Engineer: A loop tyrosine stands out at this site, with several binder residues gathered around it. The target is a cupin type-2 domain-containing protein from Actinomycetota, and the binder is a nanobody, both numbered sequentially.

Target: MAVIHADDARRSETPGGVMTTLASPTQGGASRALWKVEAKPGAEGPVHDFDVEQVWSWVAGAATVELGGERFEVTAGDTVVMPARTVRRVLADPATGYTAVVTAAAGARAFAADGTEYGVPPWIA

Starting binder: DVQLVESGGGLVQAGGSLGLSCAASGTISSLDLMGWYRQAPGKQREMVATSNVYFPPHYADSAKGRFTISRDNAKNTVYLQMNSLKPEDTAVYYCNYLDYKSVDSYDKYWGQGTQVTVSS

The two are predicted to dock like this:
């Protein structure tokens, strides 16, 4: 097993920012996925859930998290455990955006609130 | 209130191609999820393809490799390009839109449907 250098990490661009795969089944052969989210100031993330737990740790900026009917603010240093099958949306701070590192079990599948499957996102695959 | 208008259905020979479009209009809160479903006679409505602004498109196994969903967010329109059509693709095709009001509140809208008939 060798180091996964930052220049080799897979990047997935979205309208709200960039997802960088740090480790995953297809990047390093990991049994878990680890990725970085860099959200633009004011970006509104999608309403969705996953079939497995996610752990979000903020390393820069701030966000408002909507999770399972709760709404709260996070800043750098904060960590949120997002349970499986719990609808969420992450709203980037309008001035700073945010950077977070996120992990989940390999093969995590995303869903819309009505159960429509989105599949395994490329930053997790 | 949201209205969905499908177009592009028709009769096509097996092996042919057909393009569907669906335009959403009205009071739209968020444009997160649009998609295509179909219902053949005597069968339940099934997902064909879904599109949103954040995740890659998702396809049913029966559509993978033959169908392509795309969208034009400026026009609130979703498209379905269907290639290599087979008689078993014959169905009424419905556009669907999920309009989120909040994380826990959404409305689901359906179009009237457009008939696709694939002759052998």
């Amino acid at each position: 097993m060798a180091v996964i250098h930052a220049d080799d990490a897979r990047r997935s661009e979205t309208p709200g920012g960039v997802m960088t795969t740090l480790a995953s089944p297809t990047q390093g052969g990991a049994s878990r996925a680890l990725w970085k989210v860099e959200a633009k100031p004011g970006a509104e993330g999608p309403v969705h859930d996953f079939d497995v737990e996610q752990v979000w740790s903020w390393v820069a900026g701030a966000a408002t998290v909507e999770l399972g009917g709760e709404r709260f603010e996070v800043t750098a240093g904060d960590t949120v455990v997002m349970p499986a099958r719990t609808v969420r949306r992450v709203l980037a701070d309008p001035a700073t955006g945010y950077t977070a590192v996120v992990t989940a079990a390999a093969g995590a599948r995303a869903f819309a609130a009505d159960g429509t499957e989105y599949g395994v996102p490329p930053w997790i695959a | 209130d949201v209205q969905l208008v499908e177009s592009g259905g028709g009769l096509v020979q097996a092996g042919g191609s057909l393009g569907l479009s669906c335009a959403a209009s009205g009071t739209i809160s968020s444009l997160d999820l649009m998609g295509w479903y179909r219902q053949a006679p005597g069968k339940q409505r099934e997902m064909v393809a879904t599109s949103n602004v954040y995740f890659p498109p998702h396809y049913a196994d029966s559509a993978k490799g033959r169908f392509t969903i795309s969208r034009d967010n400026a026009k609130n329109t979703v498209y379905l390009q269907m290639n290599s059509l087979k008689p078993e693709d014959t169905a009424v095709y419905y556009c669907n839109y999920l309009d989120y009001k909040s994380v826990d509140s959404y409305d689901k809208y359906w179009g009237q449907g457009t008939q696709v008939t694939v002759s052998s």

Analyst: That is target Y118, met mostly by the binder's CDR2 loop. Every structure and outcome here comes from computation, with no affinity measured.

Engineer: The first step edits the binder from L to P at position 33 in CDR1 and H to Y at position 58 in CDR2. L33 touches target T116 and Y118, while H58 lies along target E117, Y118 and G119. What happens?

Analyst: Predicted binding is stronger, and both edits enter the running best. P33 only grazes Y118, but Y58 keeps the histidine's contacts and adds a hydrogen bond to E117. That bond may help, though the edits are not separated.

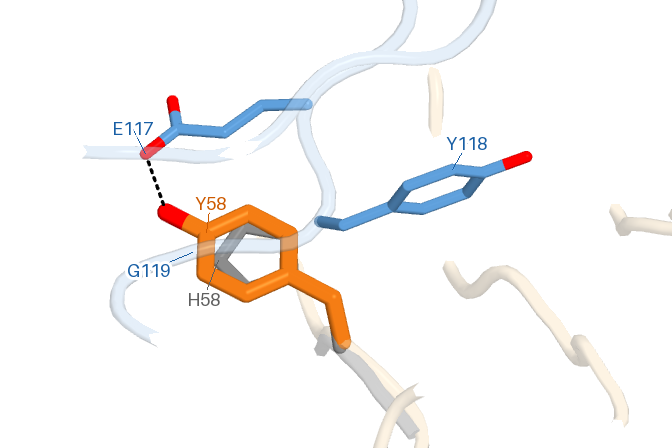
H to Y at position 58 beside target E117, Y118 and G119, with the old side chain gray, the new one orange and target residues blue. These views use one predicted model apiece and draw its polar contacts as dashes; only those that persist from model to model count as bonds in the text.

Engineer: What about F to I at position 55? This CDR2 ring sits among target P46, H48, A110, Y118, P121 and W123.

Analyst: Predicted affinity is far lower. I55 reaches only Y118, and binder T50 and N52 lose contacts too. A branched side chain probably cannot fill this ring-lined pocket as a flat aromatic does.

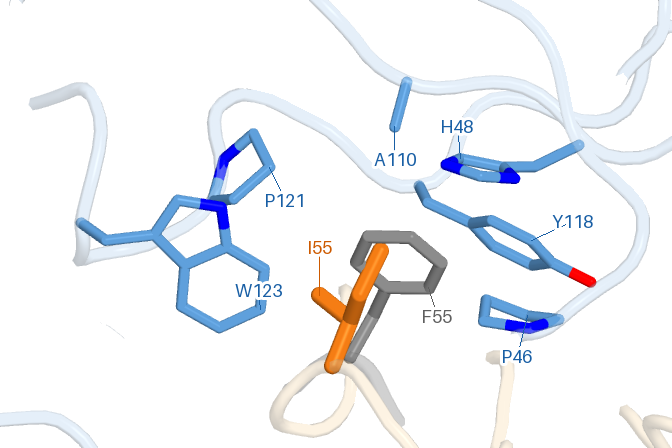
F to I at position 55, with target P46, H48, Y118 and W123.

Engineer: And Y to D at position 106, where the CDR3 tyrosine rests on target A113 and D114?

Analyst: The edit is predicted to be neutral, so Y106 stays. D106 makes no lasting contact, but binder Y100 gains hydrogen bonds to target E44 and the V47 backbone, perhaps offsetting the lost packing.

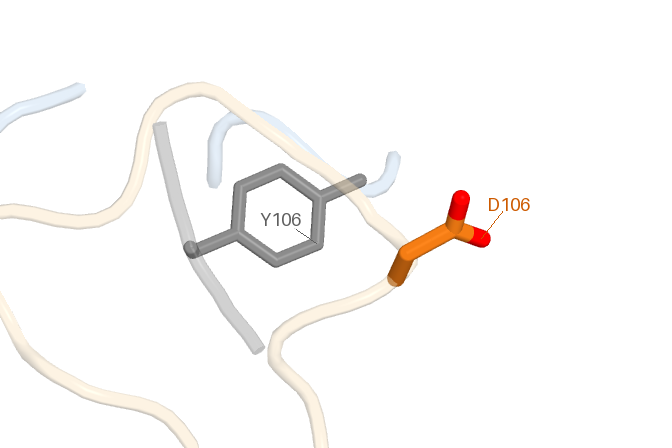
Y to D at position 106, with the old binder overlaid on the new pose and no target residue near enough to draw.

Engineer: In CDR3, take L to Y at position 98 and Y to V at position 100. L98 touches target D114. Y100 contacts target V47 and A113, hydrogen-bonding to the latter's backbone.

Analyst: The pair is predicted to weaken binding and is dropped. Y98 adds target A112 and a bond to the D114 backbone, while V100 keeps only V47. Several binder contacts elsewhere vanish, and either edit could be responsible.

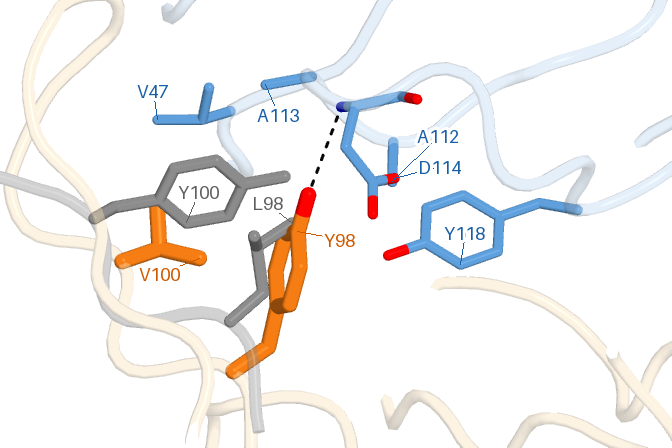
L to Y at position 98 and Y to V at position 100, with target V47, A112, A113 and D114.

Engineer: How about D to T at position 104 in CDR3? The aspartate just brushes target G68 and G69.

Analyst: That is predicted to be beneficial, and T104 joins the running best. It settles against G68, and binder K108 adds packing to its salt bridge with target D114. Shedding a negative charge may suit this acidic surface.

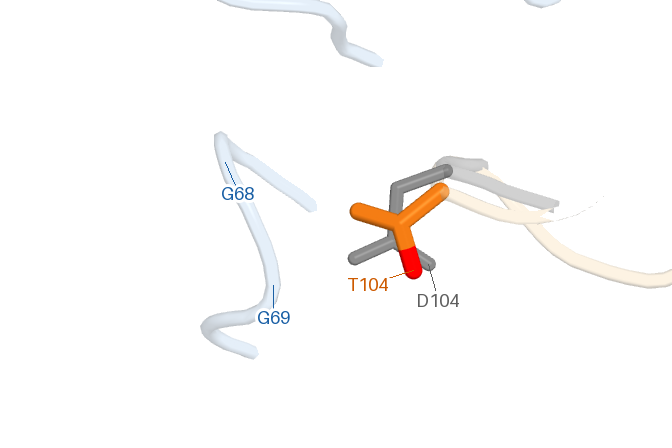
D to T at position 104, with target G68 and G69.

Engineer: Next come L to W at position 98 and Y to F at position 106. Both old residues lean on target D114, and Y106 also on A113.

Analyst: This is expected to be a much weaker binder. Its placement is too uncertain to read contacts from, so crowding by the bulky tryptophan is only a guess.

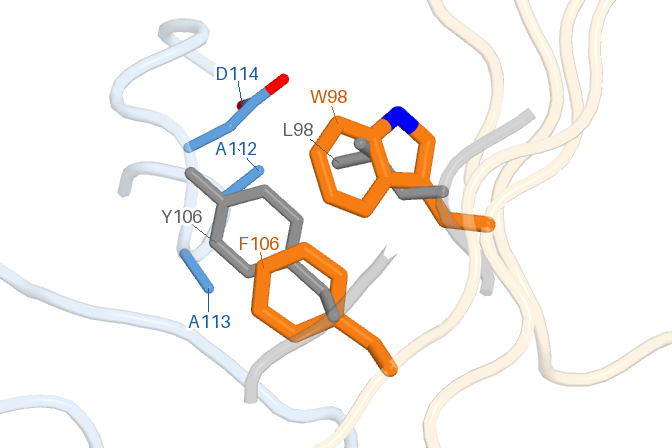
L to W at position 98 and Y to F at position 106, with target A112, A113 and D114.

Engineer: What of V to I at position 53 in CDR2, with Y to I at position 100? V53 touches target P15, and Y100 still meets target V47 and A113.

Analyst: Predicted affinity is higher, and both are carried forward. I53 stays on P15, and I100 keeps only V47, so the A113 hydrogen bond appears dispensable. Valine at 100 has the same partner, and the contacts do not explain the gain.

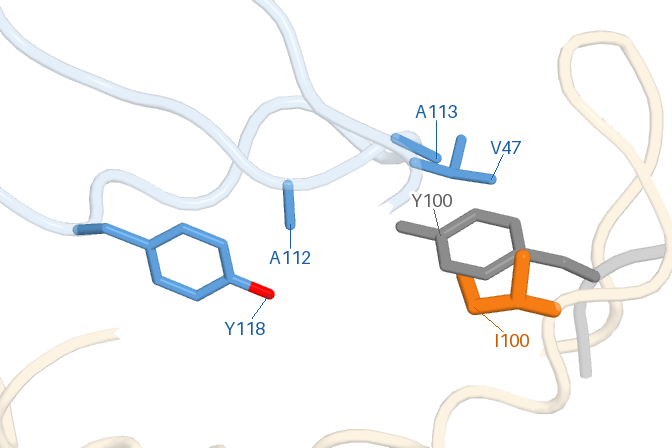
Y to I at position 100, with target V47, A112, A113 and Y118.

Engineer: Consider Y to L at position 54 in CDR2 and Y to H at position 106. Y54 covers target P15, G45 and P46 and hydrogen-bonds to the E44 backbone. Y106 lies on target A113 and D114.

Analyst: Together they are predicted to weaken binding greatly. H106 keeps its partners, whereas L54 loses G45 and the hydrogen bond. That points toward position 54 without isolating it.

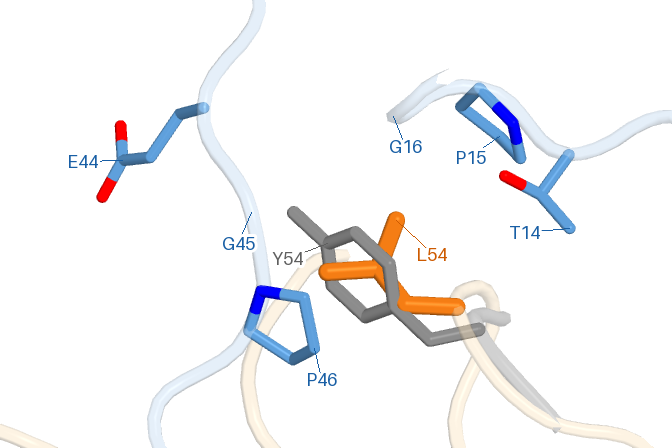
Y to L at position 54, with target P15, E44, G45 and P46.

Engineer: Suppose we make F to H at position 55 and S to R at position 102. F55 fills the pocket by target W123, and S102 in CDR3 skims target V47 and R89.

Analyst: Predicted binding is much weaker. H55 hydrogen-bonds to target H48 and keeps Y118 and W123, but loses P46, A110 and P121. R102 finds no stable partner. As with isoleucine, an underfilled pocket is plausible, though the arginine may contribute.

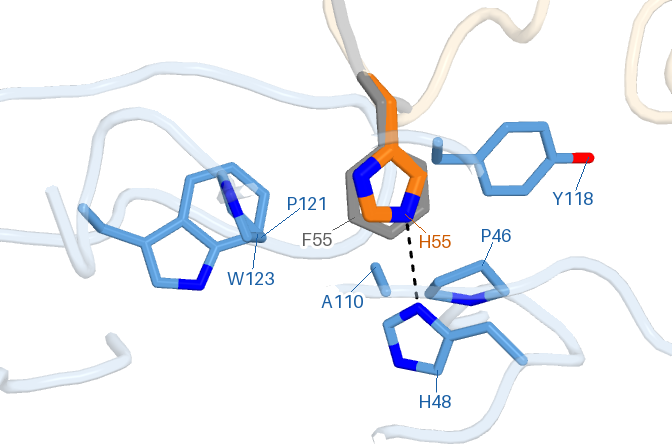
F to H at position 55, with target P46, H48, Y118 and W123.

Engineer: What does Y to D at position 54 do alone, replacing the tyrosine that spans target P15 and E44 to P46?

Analyst: It is predicted to be deleterious. D54 retains only P46. It is probably too short to cover the patch, and ordinarily cannot donate a hydrogen bond to the E44 backbone.

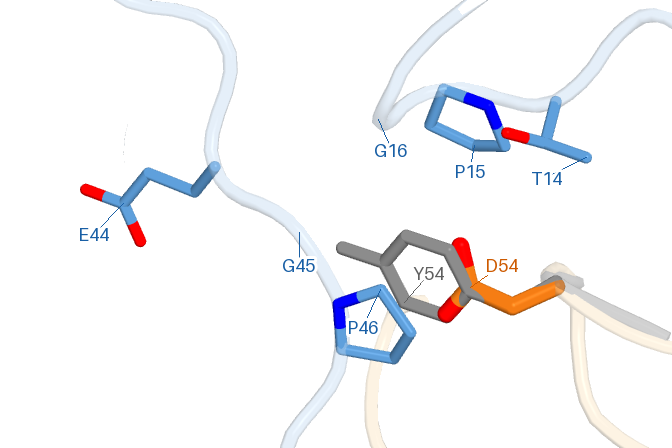
Y to D at position 54, with target P15, E44, G45 and P46.

Engineer: Then Y to I at position 58? Y58 runs along target E117 to G119 and hydrogen-bonds to E117.

Analyst: Expect a far weaker binder. I58 touches only Y118, and the binder's framework Y37 loses its hydrogen bond to target T116. A purely nonpolar side chain seems unable to hold this loop.

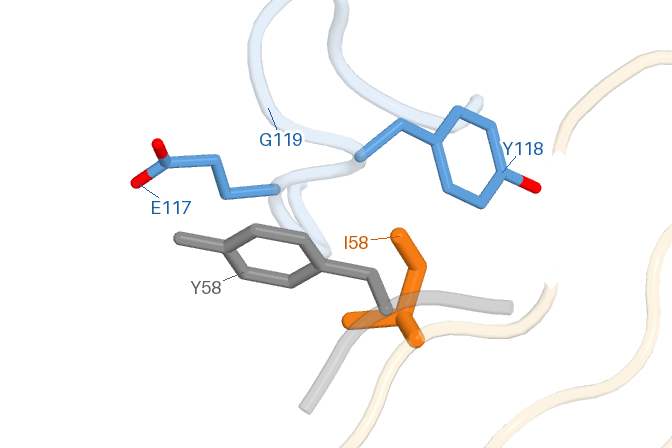
Y to I at position 58, with target E117, Y118 and G119.

Engineer: And D to T at position 107, a CDR3 residue with no regular target partner?

Analyst: Predicted affinity is about the same, and D107 stays. Threonine finds no partner either, so removing negative charge may matter only close to the target.

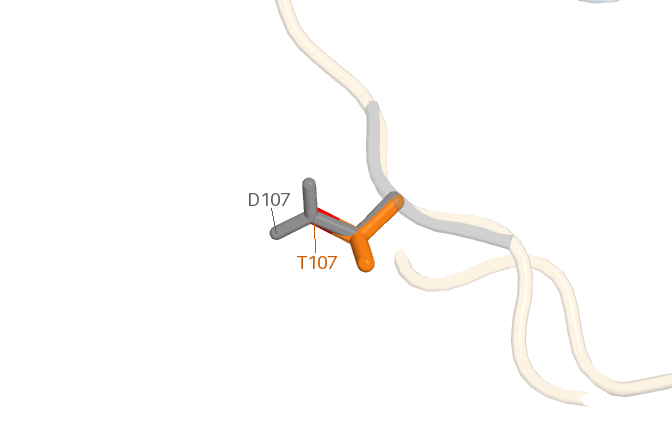
D to T at position 107, with no target residue near enough to draw.

Engineer: Now Y to K at position 58 and T to K at position 104. Y58 bonds to target E117, and T104 at this stage only grazes target G68 and G69.

Analyst: Predicted binding is weaker. K58 forms a salt bridge with E117 but loses G119, and K104 touches G69. An exposed ion pair may not repay the lost packing, though either lysine could be the cause.

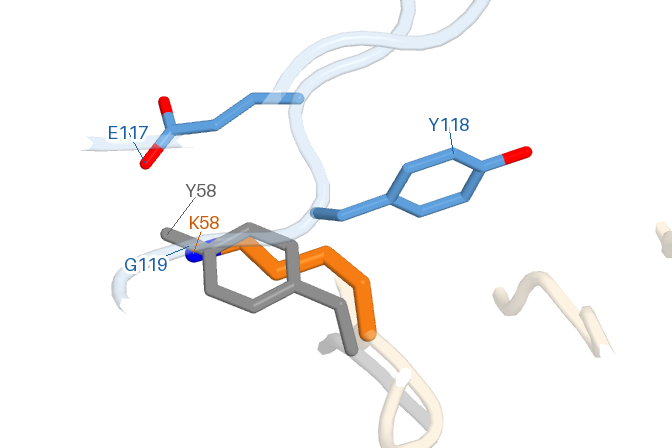
Y to K at position 58, with target E117, Y118 and G119.

Engineer: What about S to W at position 102, where serine hardly reaches target V47 and R89?

Analyst: Predicted affinity is lower. W102 lies against target E66 and R71, charged residues that may be poor partners for a large, mostly nonpolar ring here.

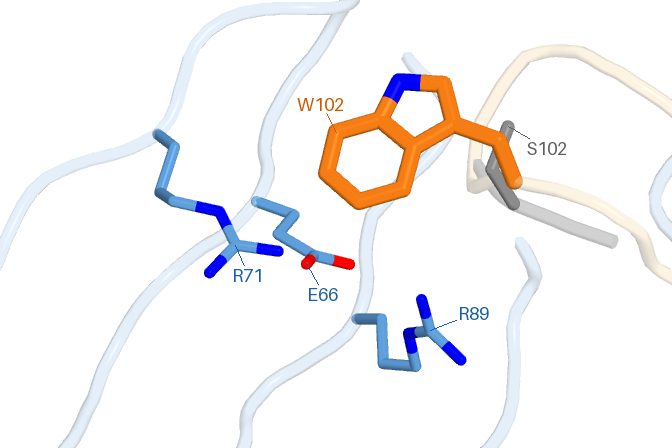
S to W at position 102, with target E66, R71 and R89.

Engineer: Take Y to R at position 58 with K to N at position 108 in CDR3. Y58 hydrogen-bonds to target E117, and K108 forms the salt bridge with target D114.

Analyst: The pair is predicted to be strongly deleterious. R58, like lysine, bridges to E117 and loses G119, while N108 scarcely touches D114. Losing the D114 bridge may account for the steeper drop, but that edit is not isolated.

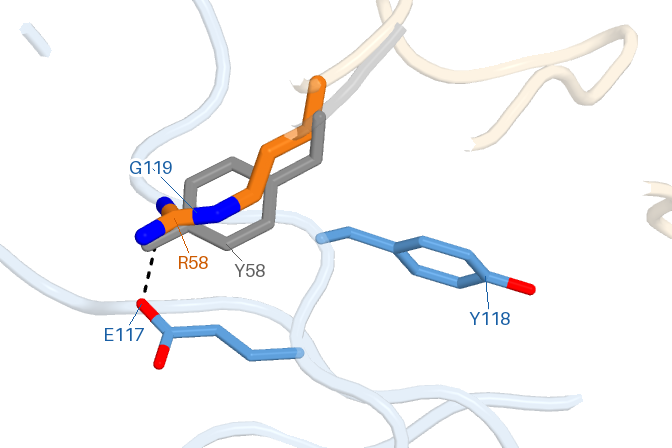
Y to R at position 58, with target E117, Y118 and G119.

Engineer: How do Y to I at position 54 and V to I at position 103 fare? Y54 holds target P15 and E44 to P46, and V103 in CDR3 contacts target E66, V87 and R88.

Analyst: They are expected to give a weaker binder. I103 keeps the same partners, while I54 meets target T14, P46 and W123. Like leucine and aspartate there, it lacks the E44 backbone bond, a likely shared cost.

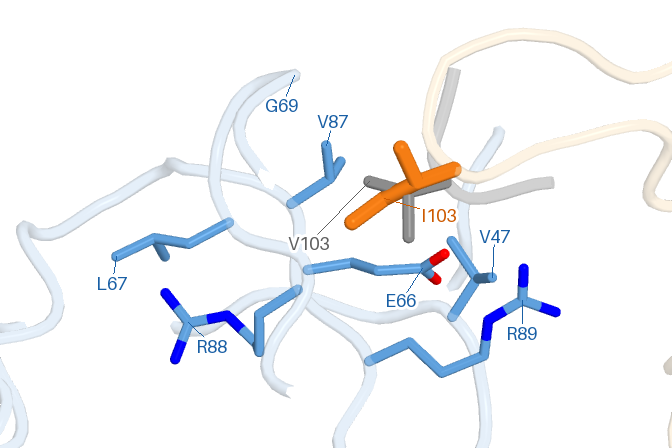
V to I at position 103, with target E66, V87 and R88.

Engineer: And N to S at position 52 in CDR2, with Y to N at position 58? Both old residues touch target Y118, and Y58 also contacts G119 and bonds to E117.

Analyst: These are predicted to strengthen binding, and both are kept. S52 and N58 stay on Y118, joined by binder T50, and N58 hydrogen-bonds to the E117 backbone. Position 58 can evidently do without a ring or the G119 contact. An uncharged hydrogen bond may matter more, though the serine could also be responsible.

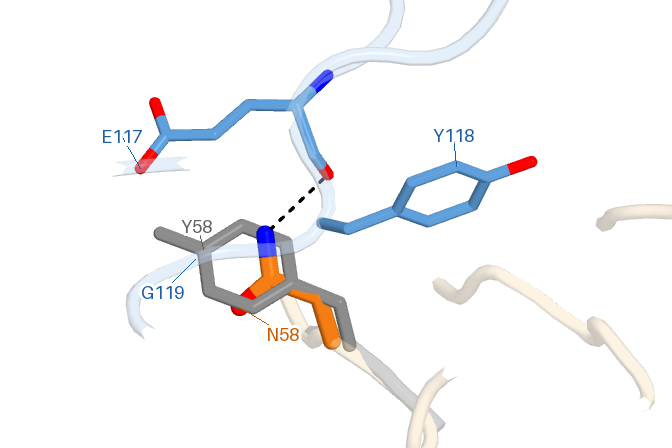
Y to N at position 58, with target E117, Y118 and G119.

Engineer: Which design is best overall?

Analyst: That last one, carrying P33, S52, I53, N58, I100 and T104. Its predicted binding is far stronger than the start's, with a confidently modelled interface.

Final binder: DVQLVESGGGLVQAGGSLGLSCAASGTISSLDPMGWYRQAPGKQREMVATSSIYFPPNYADSAKGRFTISRDNAKNTVYLQMNSLKPEDTAVYYCNYLDIKSVTSYDKYWGQGTQVTVSS

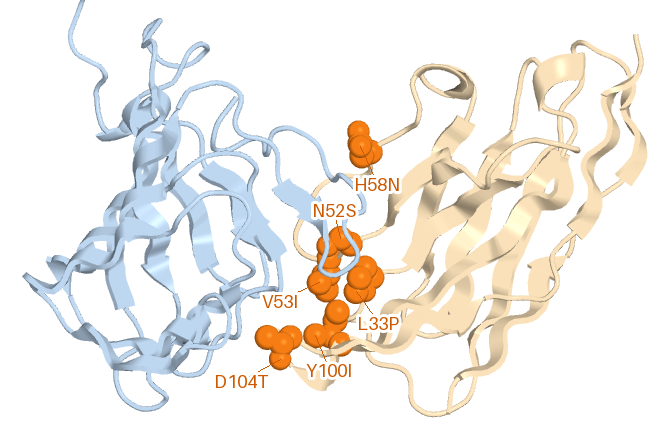
The whole final complex, with the target pale blue, the binder pale orange and side chains that differ from the start as orange spheres.

Engineer: So what does this target want?

Analyst: The predictions favor phenylalanine at binder position 55 to fill the pocket by target W123, and tyrosine at 54 to cover target P46 and bond to the E44 backbone. At 58 they favor an uncharged hydrogen-bonding residue for target E117, and at 104 threonine over aspartate. The best design also keeps isoleucines at 53 and 100 on target P15 and V47, binder Y37 bonded to target T116, and binder K108 paired with target D114, though none is tested alone.

The predictions argue against shrinking the rings at 54 or 55, isoleucine at 58 and bulk at 102. Less certainly, because they come from paired edits, they also discourage positive charge at 58 and large aromatics at 98.